Side-chain changes in a minibinder against a Sulfurimonas copper-binding protein

A tryptophan, set in a loop between a lysine and a proline, is the most distinctive residue of this site on a copper-binding protein from an unclassified Sulfurimonas. The binder is a helical miniprotein of 85 residues. All structures and effects here are computed rather than measured, each effect reflecting how a prediction rates the interface.

Target sequence: MAATGTVKSIAANHESLRIFHDPIPSLKWPAMNMEFIVKDHNLTHTLEVGDKVKFEFIPGESGNMIVKIGK

Starting binder: SELEQVRDVVKSLIEMMKDKNLDIAIILLREAVENYSEKNSRIFRRFLREARRMKRRKEYSDENFERVVKKLKSFLSIVKRELAQ

Predicted starting complex, target first:
């Protein structure tokens, strides 16, 4: 799934971040603050709170896993 | 505002339940529980428990989804009334 949003927080261990994402029509999700899991910490090294990002993720009940993210 | 976000989340949940998209609705409910004031989070937690029970028991009949839609529509009416004040 592809989305856009603004970074709201980044976990100290860089294993997750919260993004206030824009609506995601394909999932019928409204704009919302969500937690995203990061398994590849190289994806988040340059990110800061407040950054506007484009990202791809895999939704799941055990977590929403970031596959790709950038400014 | 929180109340406008809650309205939009409830509208989305109604659409998901009408389409029987239970797995996607559960993900949205989990996030809604974490994002809002205790009053609204408690209501979403009730819906989350109901949705998880439906999934666990494989209760995928039209009647089961329509029952949840009716409850969500009732909550939506309350939220819309509060926004109008």
């Amino acid at each position: 799934m592809a989305a856009t949003g603004t970074v709201k927080s980044i976990a100290a261990n860089h294993e997750s971040l919260r993004i206030f994402h824009d609506p995601i029509p394909s999932l019928k999700w409204p704009a919302m603050n969500m937690e995203f899991i990061v398994k590849d910490h190289n994806l988040t090294h340059t990110l800061e709170v407040g950054d506007k990002v484009k990202f791809e993720f895999i939704p799941g009940e055990s977590g929403n896993m970031i596959v790709k993210i950038g400014k | 505002s929180e109340l406008e976000q809650v309205r939009d989340v409830v509208k989305s949940l109604i659409e998901m339940m009408k389409d029987k998209n239970l797995d996607i609705a559960i993900i949205l409910l989990r996030e809604a529980v974490e994002n809002y004031s205790e009053k609204n989070s408690r209501i979403f937690r009730r819906f989350l428990r109901e949705a998880r029970r439906m999934k666990r028991r494989k209760e995928y009949s039209d009647e089961n989804f329509e029952r949840v839609v009716k409850k969500l529509k009732s909550f939506l009416s309350i939220v819309k009334r509060e926004l109008a004040q």

The binder's first helix follows the target's Lys28, Trp29 and Pro30, using Asp8, Ser12, Met16 and Asp19. Its second helix packs Ile24, Ile27 and Leu28 against Trp29, while its Glu31 and Asn35 reach the target strands carrying Arg18 and Met32 through Glu35. From the third helix, Arg52 and Lys55 form salt bridges with target Glu61 in another loop. Each step changes the reference, meaning the best binder so far, and is compared with it.

Step 1. Changing aspartate 8 to phenylalanine and glutamate 31 to tyrosine is computed to be strongly unfavorable. Asp8 lay against target Pro30, while Glu31 paired with target Arg18, touched Met32 and Met34, and hydrogen-bonded to the Glu35 backbone. The variant cannot be placed reliably, so either aromatic ring could be responsible.

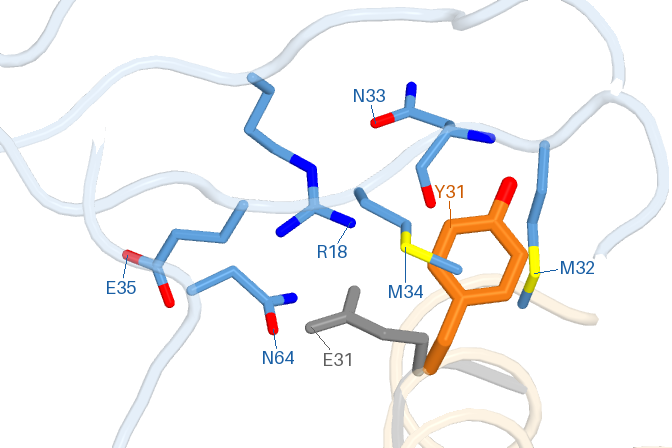
Glutamate 31 to tyrosine, overlaid on the earlier pose, with the old side chain gray, the new one orange, and target residues including Arg18, Met32 and Met34 blue. Here and below, any dashes link polar atoms that lie close in one sampled model; only those that persist from model to model count as bonds in the text.

Step 2. Asparagine 35 to phenylalanine, on the second helix, is favored by the calculation and becomes the reference. The ring gives up hydrogen bonds to target Arg18 and the Asn33 backbone but still rests on Asn33. Binder Tyr36 now meets target Met32, and binder Glu31 hydrogen-bonds to target Asn64. These gains may outweigh both the lost bonds and a new approach of binder Glu34 to the like-charged target Glu35.

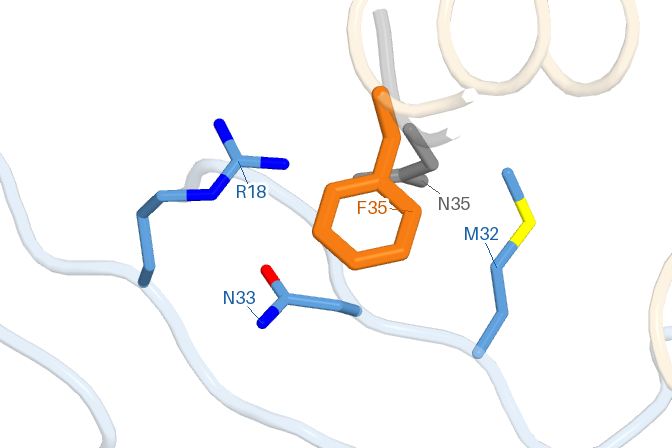
Asparagine 35 to phenylalanine, beside target Arg18, Met32 and Asn33.

Step 3. With arginine 30 to serine and glutamate 31 to threonine, predicted affinity is much lower. Arg30 hydrogen-bonded to the backbone of target Gly60 and Glu61, and Glu31 reached target Met32, Met34, Glu35 and Asn64. The shorter side chains probably cannot span those distances, though no dependable model of the complex emerges.

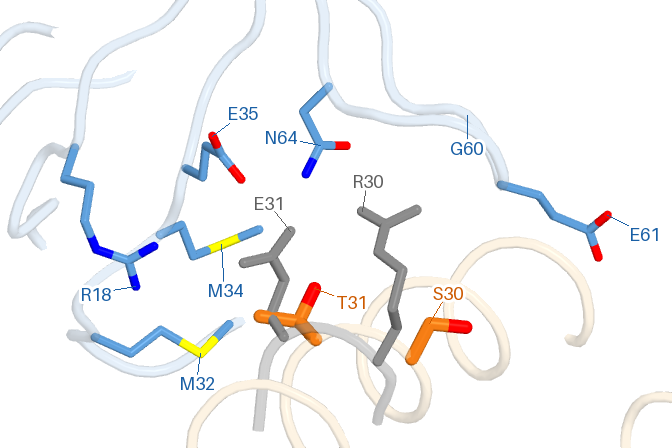
Arginine 30 to serine and glutamate 31 to threonine, near target Met34, Gly60, Glu61 and Asn64.

Step 4. Glutamate 15 to tyrosine with isoleucine 27 to leucine is expected to reduce affinity sharply. Glu15 only grazed target Lys28, whereas Ile27 fitted against target Trp29, Pro59 and Gly60. That spot may be sensitive to side-chain branching, but the new binding geometry is uncertain and the tyrosine could also be at fault.

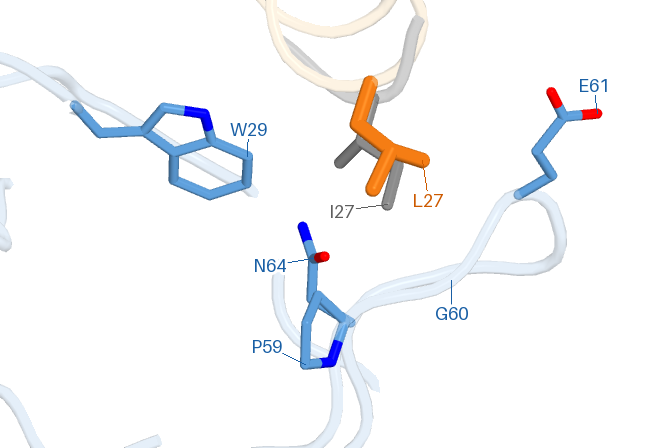
Isoleucine 27 to leucine, with target Trp29, Pro59 and Gly60.

Step 5. The calculation strongly disfavors isoleucine 24 to glutamate with glutamate 34 to threonine. Ile24 packed against target Leu27 and Trp29; the glutamate hardly reaches them, and binder Met16 also loses Trp29. Thr34 makes no lasting contact. Any relief from repulsion with target Glu35 seems outweighed by the loss of hydrophobic cover on the tryptophan.

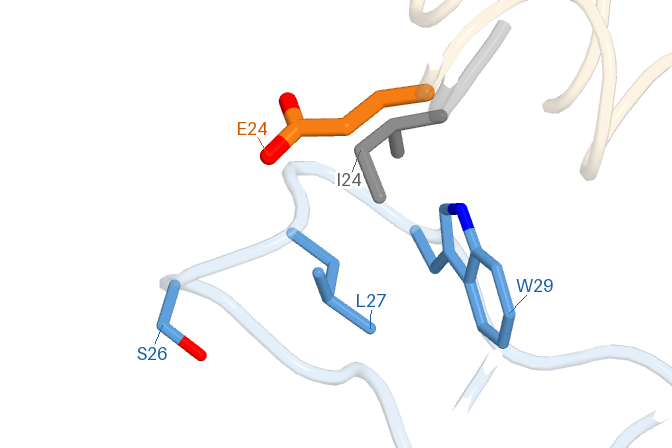
Isoleucine 24 to glutamate, near target Ser26, Leu27 and Trp29.

Step 6. Aspartate 8 to lysine with glutamate 31 to leucine is computed to be highly unfavorable. The binder has no trustworthy placement. Leucine cannot make Glu31's hydrogen bonds to target Glu35 and Asn64, although this pair does not separate that loss from the charge reversal beside target Pro30.

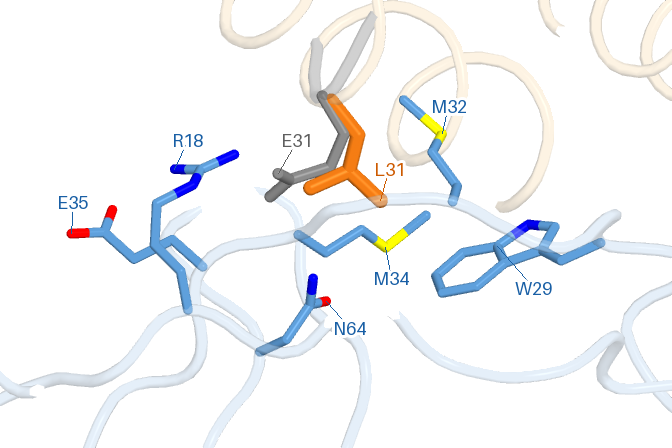
Glutamate 31 to leucine, overlaid on the earlier pose, with target Met32, Met34, Glu35 and Asn64.

Step 7. Predicted affinity is lower for glutamate 15 to lysine with arginine 30 to tyrosine. Position 15 still only brushes target Lys28. Tyr30 leans on target Glu61 without arginine's backbone hydrogen bonds, and Glu61 loses its salt bridge to binder Arg52 while nearing binder Asp23 and Ile27. Binder Asp8 also leaves target Pro30. Which of these shifts matters is unclear.

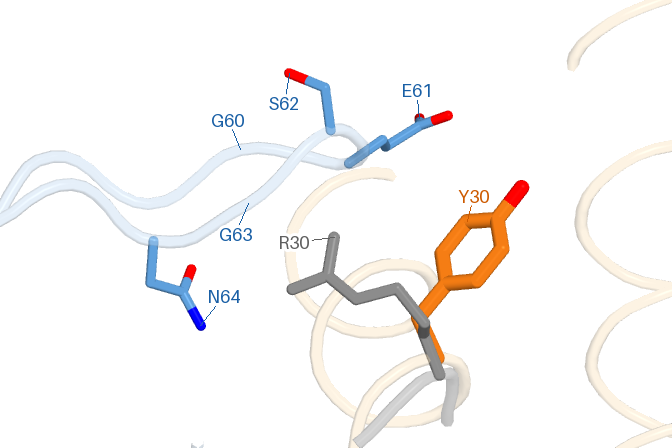
Arginine 30 to tyrosine, beside the target loop from Gly60 to Asn64.

Step 8. Alanine 32 to glutamine, on its own, is strongly disfavored by the calculation. The alanine, on the second helix, only just reached target Met32, yet with glutamine the model finds no convincing complex. A plausible reading is that there is little room here for a larger side chain.

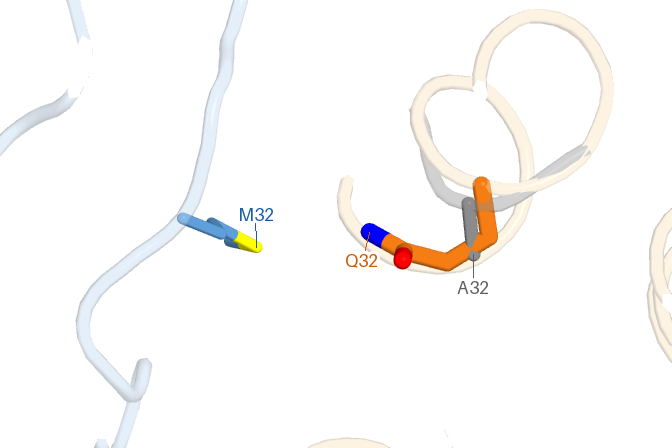
Alanine 32 to glutamine, opposite target Met32.

Step 9. Methionine 16 to valine with isoleucine 27 to methionine is expected to reduce affinity greatly. Val16 keeps target Lys28 but loses Trp29, and Met27 keeps target Trp29 and Pro59 but loses Gly60. Binder Ile24 also comes off the tryptophan, and binder Ile26 and Arg30 each lose a contact with target Glu61. New packing of binder Val9 on target Met32 and binder Phe35 on target Arg18 apparently cannot compensate for loosening both loops.

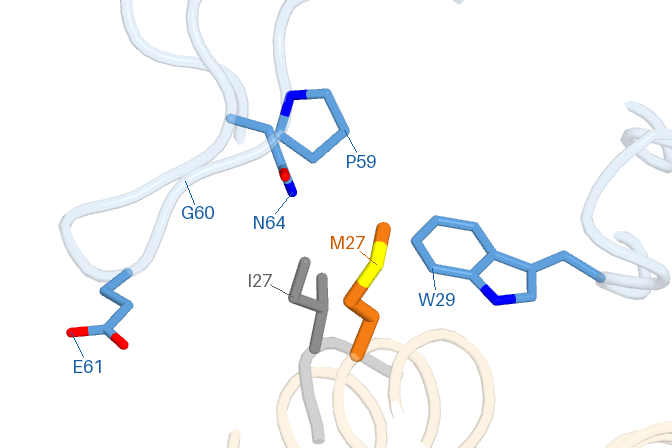
Isoleucine 27 to methionine, with target Trp29, Pro59 and Gly60.

Step 10. Isoleucine 24 to glutamine is computed to be unfavorable. The glutamine merely skims target Leu27 and Trp29, and binder Met16 and Leu28 both lose the tryptophan. Since even a neutral polar residue does this, Ile24 appears to help hold a hydrophobic cluster around Trp29.

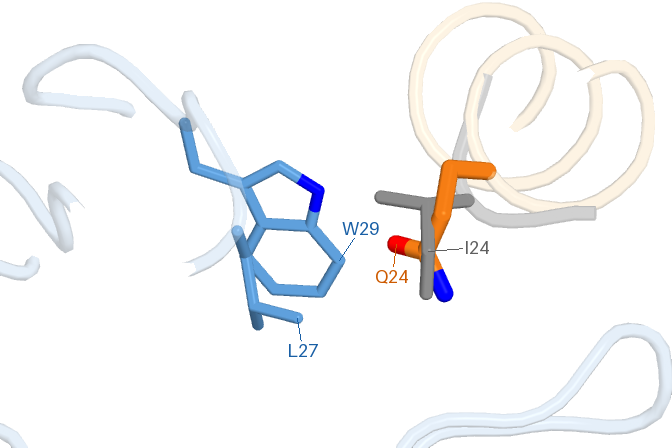
Isoleucine 24 to glutamine, beside target Leu27 and Trp29.

Step 11. For arginine 52 to tyrosine, on the third helix, predicted affinity is lower. The salt bridge to target Glu61 becomes a glancing contact, and binder Arg30 loses both its hydrogen bond to target Gly60 and its packing against Glu61. The cost may come from this wider loosening as much as from the missing charge.

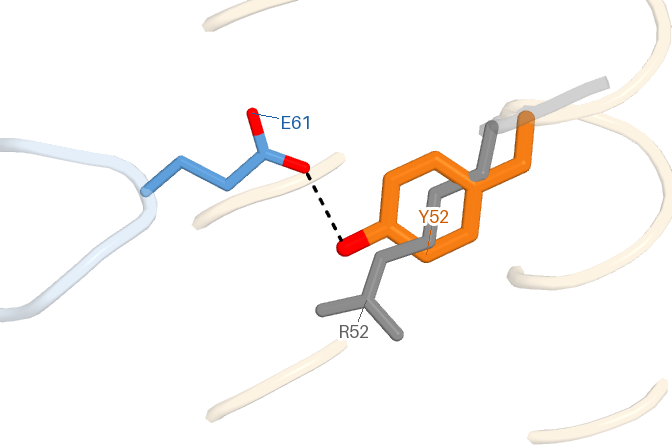
Arginine 52 to tyrosine, near target Glu61.

Step 12. The calculation heavily disfavors arginine 30 to alanine. A methyl group cannot hydrogen-bond to the backbone of target Gly60 and Glu61 and offers little surface for packing. With no reliable structure for the variant, these two losses cannot be told apart.

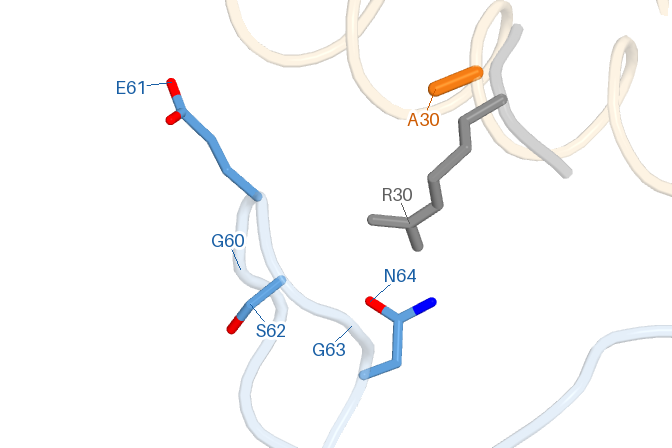
Arginine 30 to alanine, with target residues Gly60 through Asn64.

Step 13. Aspartate 8 to valine with glutamate 34 to arginine is expected to reduce affinity. Val8 still sits on target Pro30, and Arg34 turns a repulsion with target Glu35 into a salt bridge. However, binder Glu31 loses its hydrogen bond to target Asn64. That loss, or the valine itself, may cost more than the new ion pair returns.

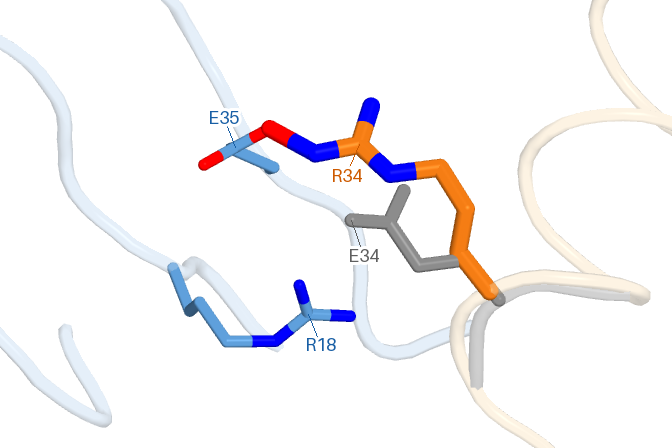
Glutamate 34 to arginine, near target Arg18 and Glu35.

Step 14. Glutamate 31 to leucine, this time alone, is computed to be strongly unfavorable. As in step 6, the binder's position is unresolved, so the leucine is enough to cause the damage. Although target Met32 and Met34 are nonpolar, this position seems to need a polar tip for partners such as target Asn64.

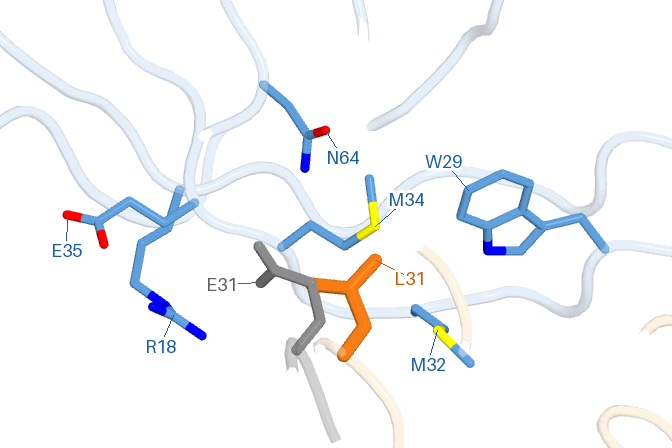
Glutamate 31 to leucine, among target Met32, Met34, Glu35 and Asn64.

Step 15. Phenylalanine 35 to methionine gives a much lower predicted affinity. Methionine retains the packing against target Asn33 and adds Met32, so the contacts do not explain the drop. A flat, rigid ring may suit this strand better than a flexible chain.

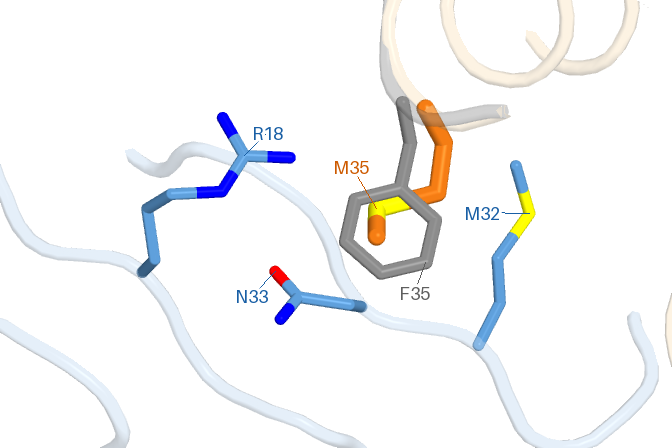
Phenylalanine 35 to methionine, beside target Arg18, Met32 and Asn33.

Step 16. Isoleucine 24 to valine with alanine 32 to isoleucine is strongly disfavored by the calculation. One change trims the side chain lying on target Leu27 and Trp29, and the other adds bulk opposite target Met32. No credible arrangement results, and steps 8 and 10 make either change a suspect.

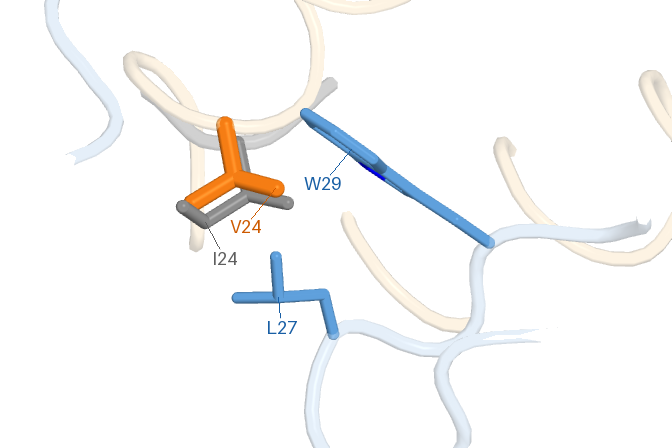
Isoleucine 24 to valine, with target Leu27 and Trp29.

Step 17. Glutamate 15 to alanine with glutamate 34 to asparagine is expected to enhance affinity, and both join Phe35 in the reference. Ala15 remains at the fringe of target Lys28. Asn34 has no steady partner but removes a negative charge from beside target Glu35. Less repulsion is a reasonable inference, though neither change is isolated, and removing that charge did not rescue the pairs in steps 5 and 13.

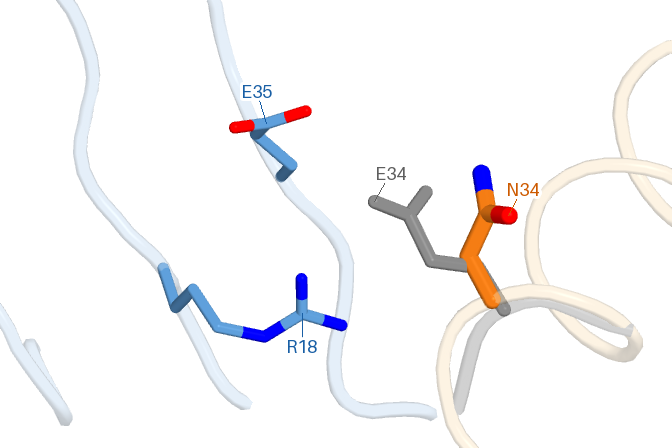
Glutamate 34 to asparagine, near target Arg18 and Glu35.

Step 18. Glutamine 5 to glutamate with arginine 30 to isoleucine is computed to be favorable, and both are carried forward. Position 5 scarcely meets target Phe20 before or after. Ile30 trades the backbone hydrogen bonds for packing on target Glu61, and binder Phe35 gains target Arg18. Meanwhile binder Glu31 loses its bond to the target Glu35 backbone, and, as in step 7, Glu61 loses binder Arg52 and nears binder Asp23. Isoleucine may fit this loop better than tyrosine while supplying bulk that alanine and serine lack, but Glu5 could share the credit.

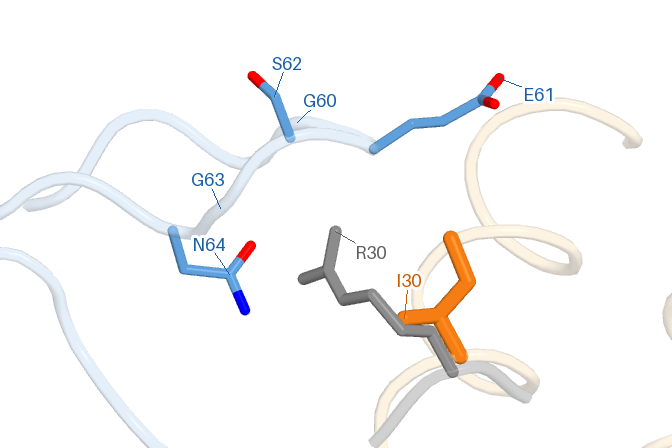
Arginine 30 to isoleucine, beside the target loop from Gly60 to Asn64.

The design from step 18 is the best overall, with a predicted affinity far higher than the start and a confidently modelled interface. It carries glutamine 5 to glutamate, glutamate 15 to alanine, arginine 30 to isoleucine, glutamate 34 to asparagine and asparagine 35 to phenylalanine.

Final binder: SELEEVRDVVKSLIAMMKDKNLDIAIILLIEAVNFYSEKNSRIFRRFLREARRMKRRKEYSDENFERVVKKLKSFLSIVKRELAQ

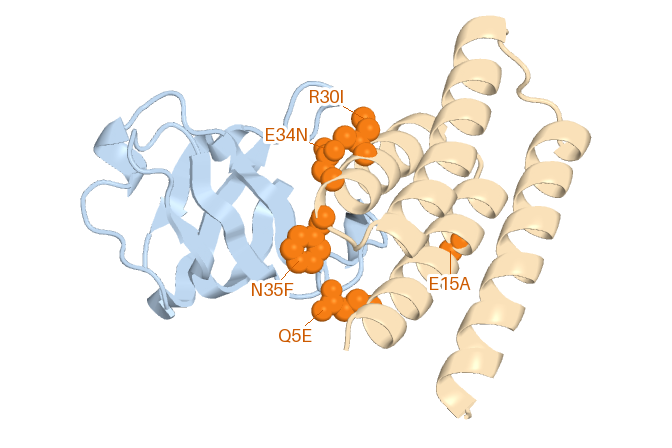
The whole final complex, with the target pale blue, the binder pale orange and side chains that differ from the start as orange spheres.

The predictions favor a binder that surrounds target Trp29 with hydrophobic side chains, here Met16, Ile24, Ile27 and Leu28. Binder Ser12 and Asp19 add polar contacts to target Lys28, though neither is tested. Along the target strands, the calculation prefers glutamate at binder position 31, reaching across Met34 to Asn64, with a small alanine at 32 and phenylalanine at 35. Neutral residues at 15 and 34 are favored as a pair. At target Glu61, the preferred design packs Ile26, Ile27 and Ile30 against the loop and supplies a salt bridge from Lys55. Arginine is favored over tyrosine at binder position 52, although its salt bridge is absent from the final model.

On the binder, the predictions argue against polar residues at 24, a very short side chain at 30, a nonpolar one at 31, added bulk at 32 and methionine at 35. Even conservative changes at 16, 24 and 27 deserve caution, though these appear only in pairs. Across the site, close fit seems to count for more in the calculation than an extra salt bridge.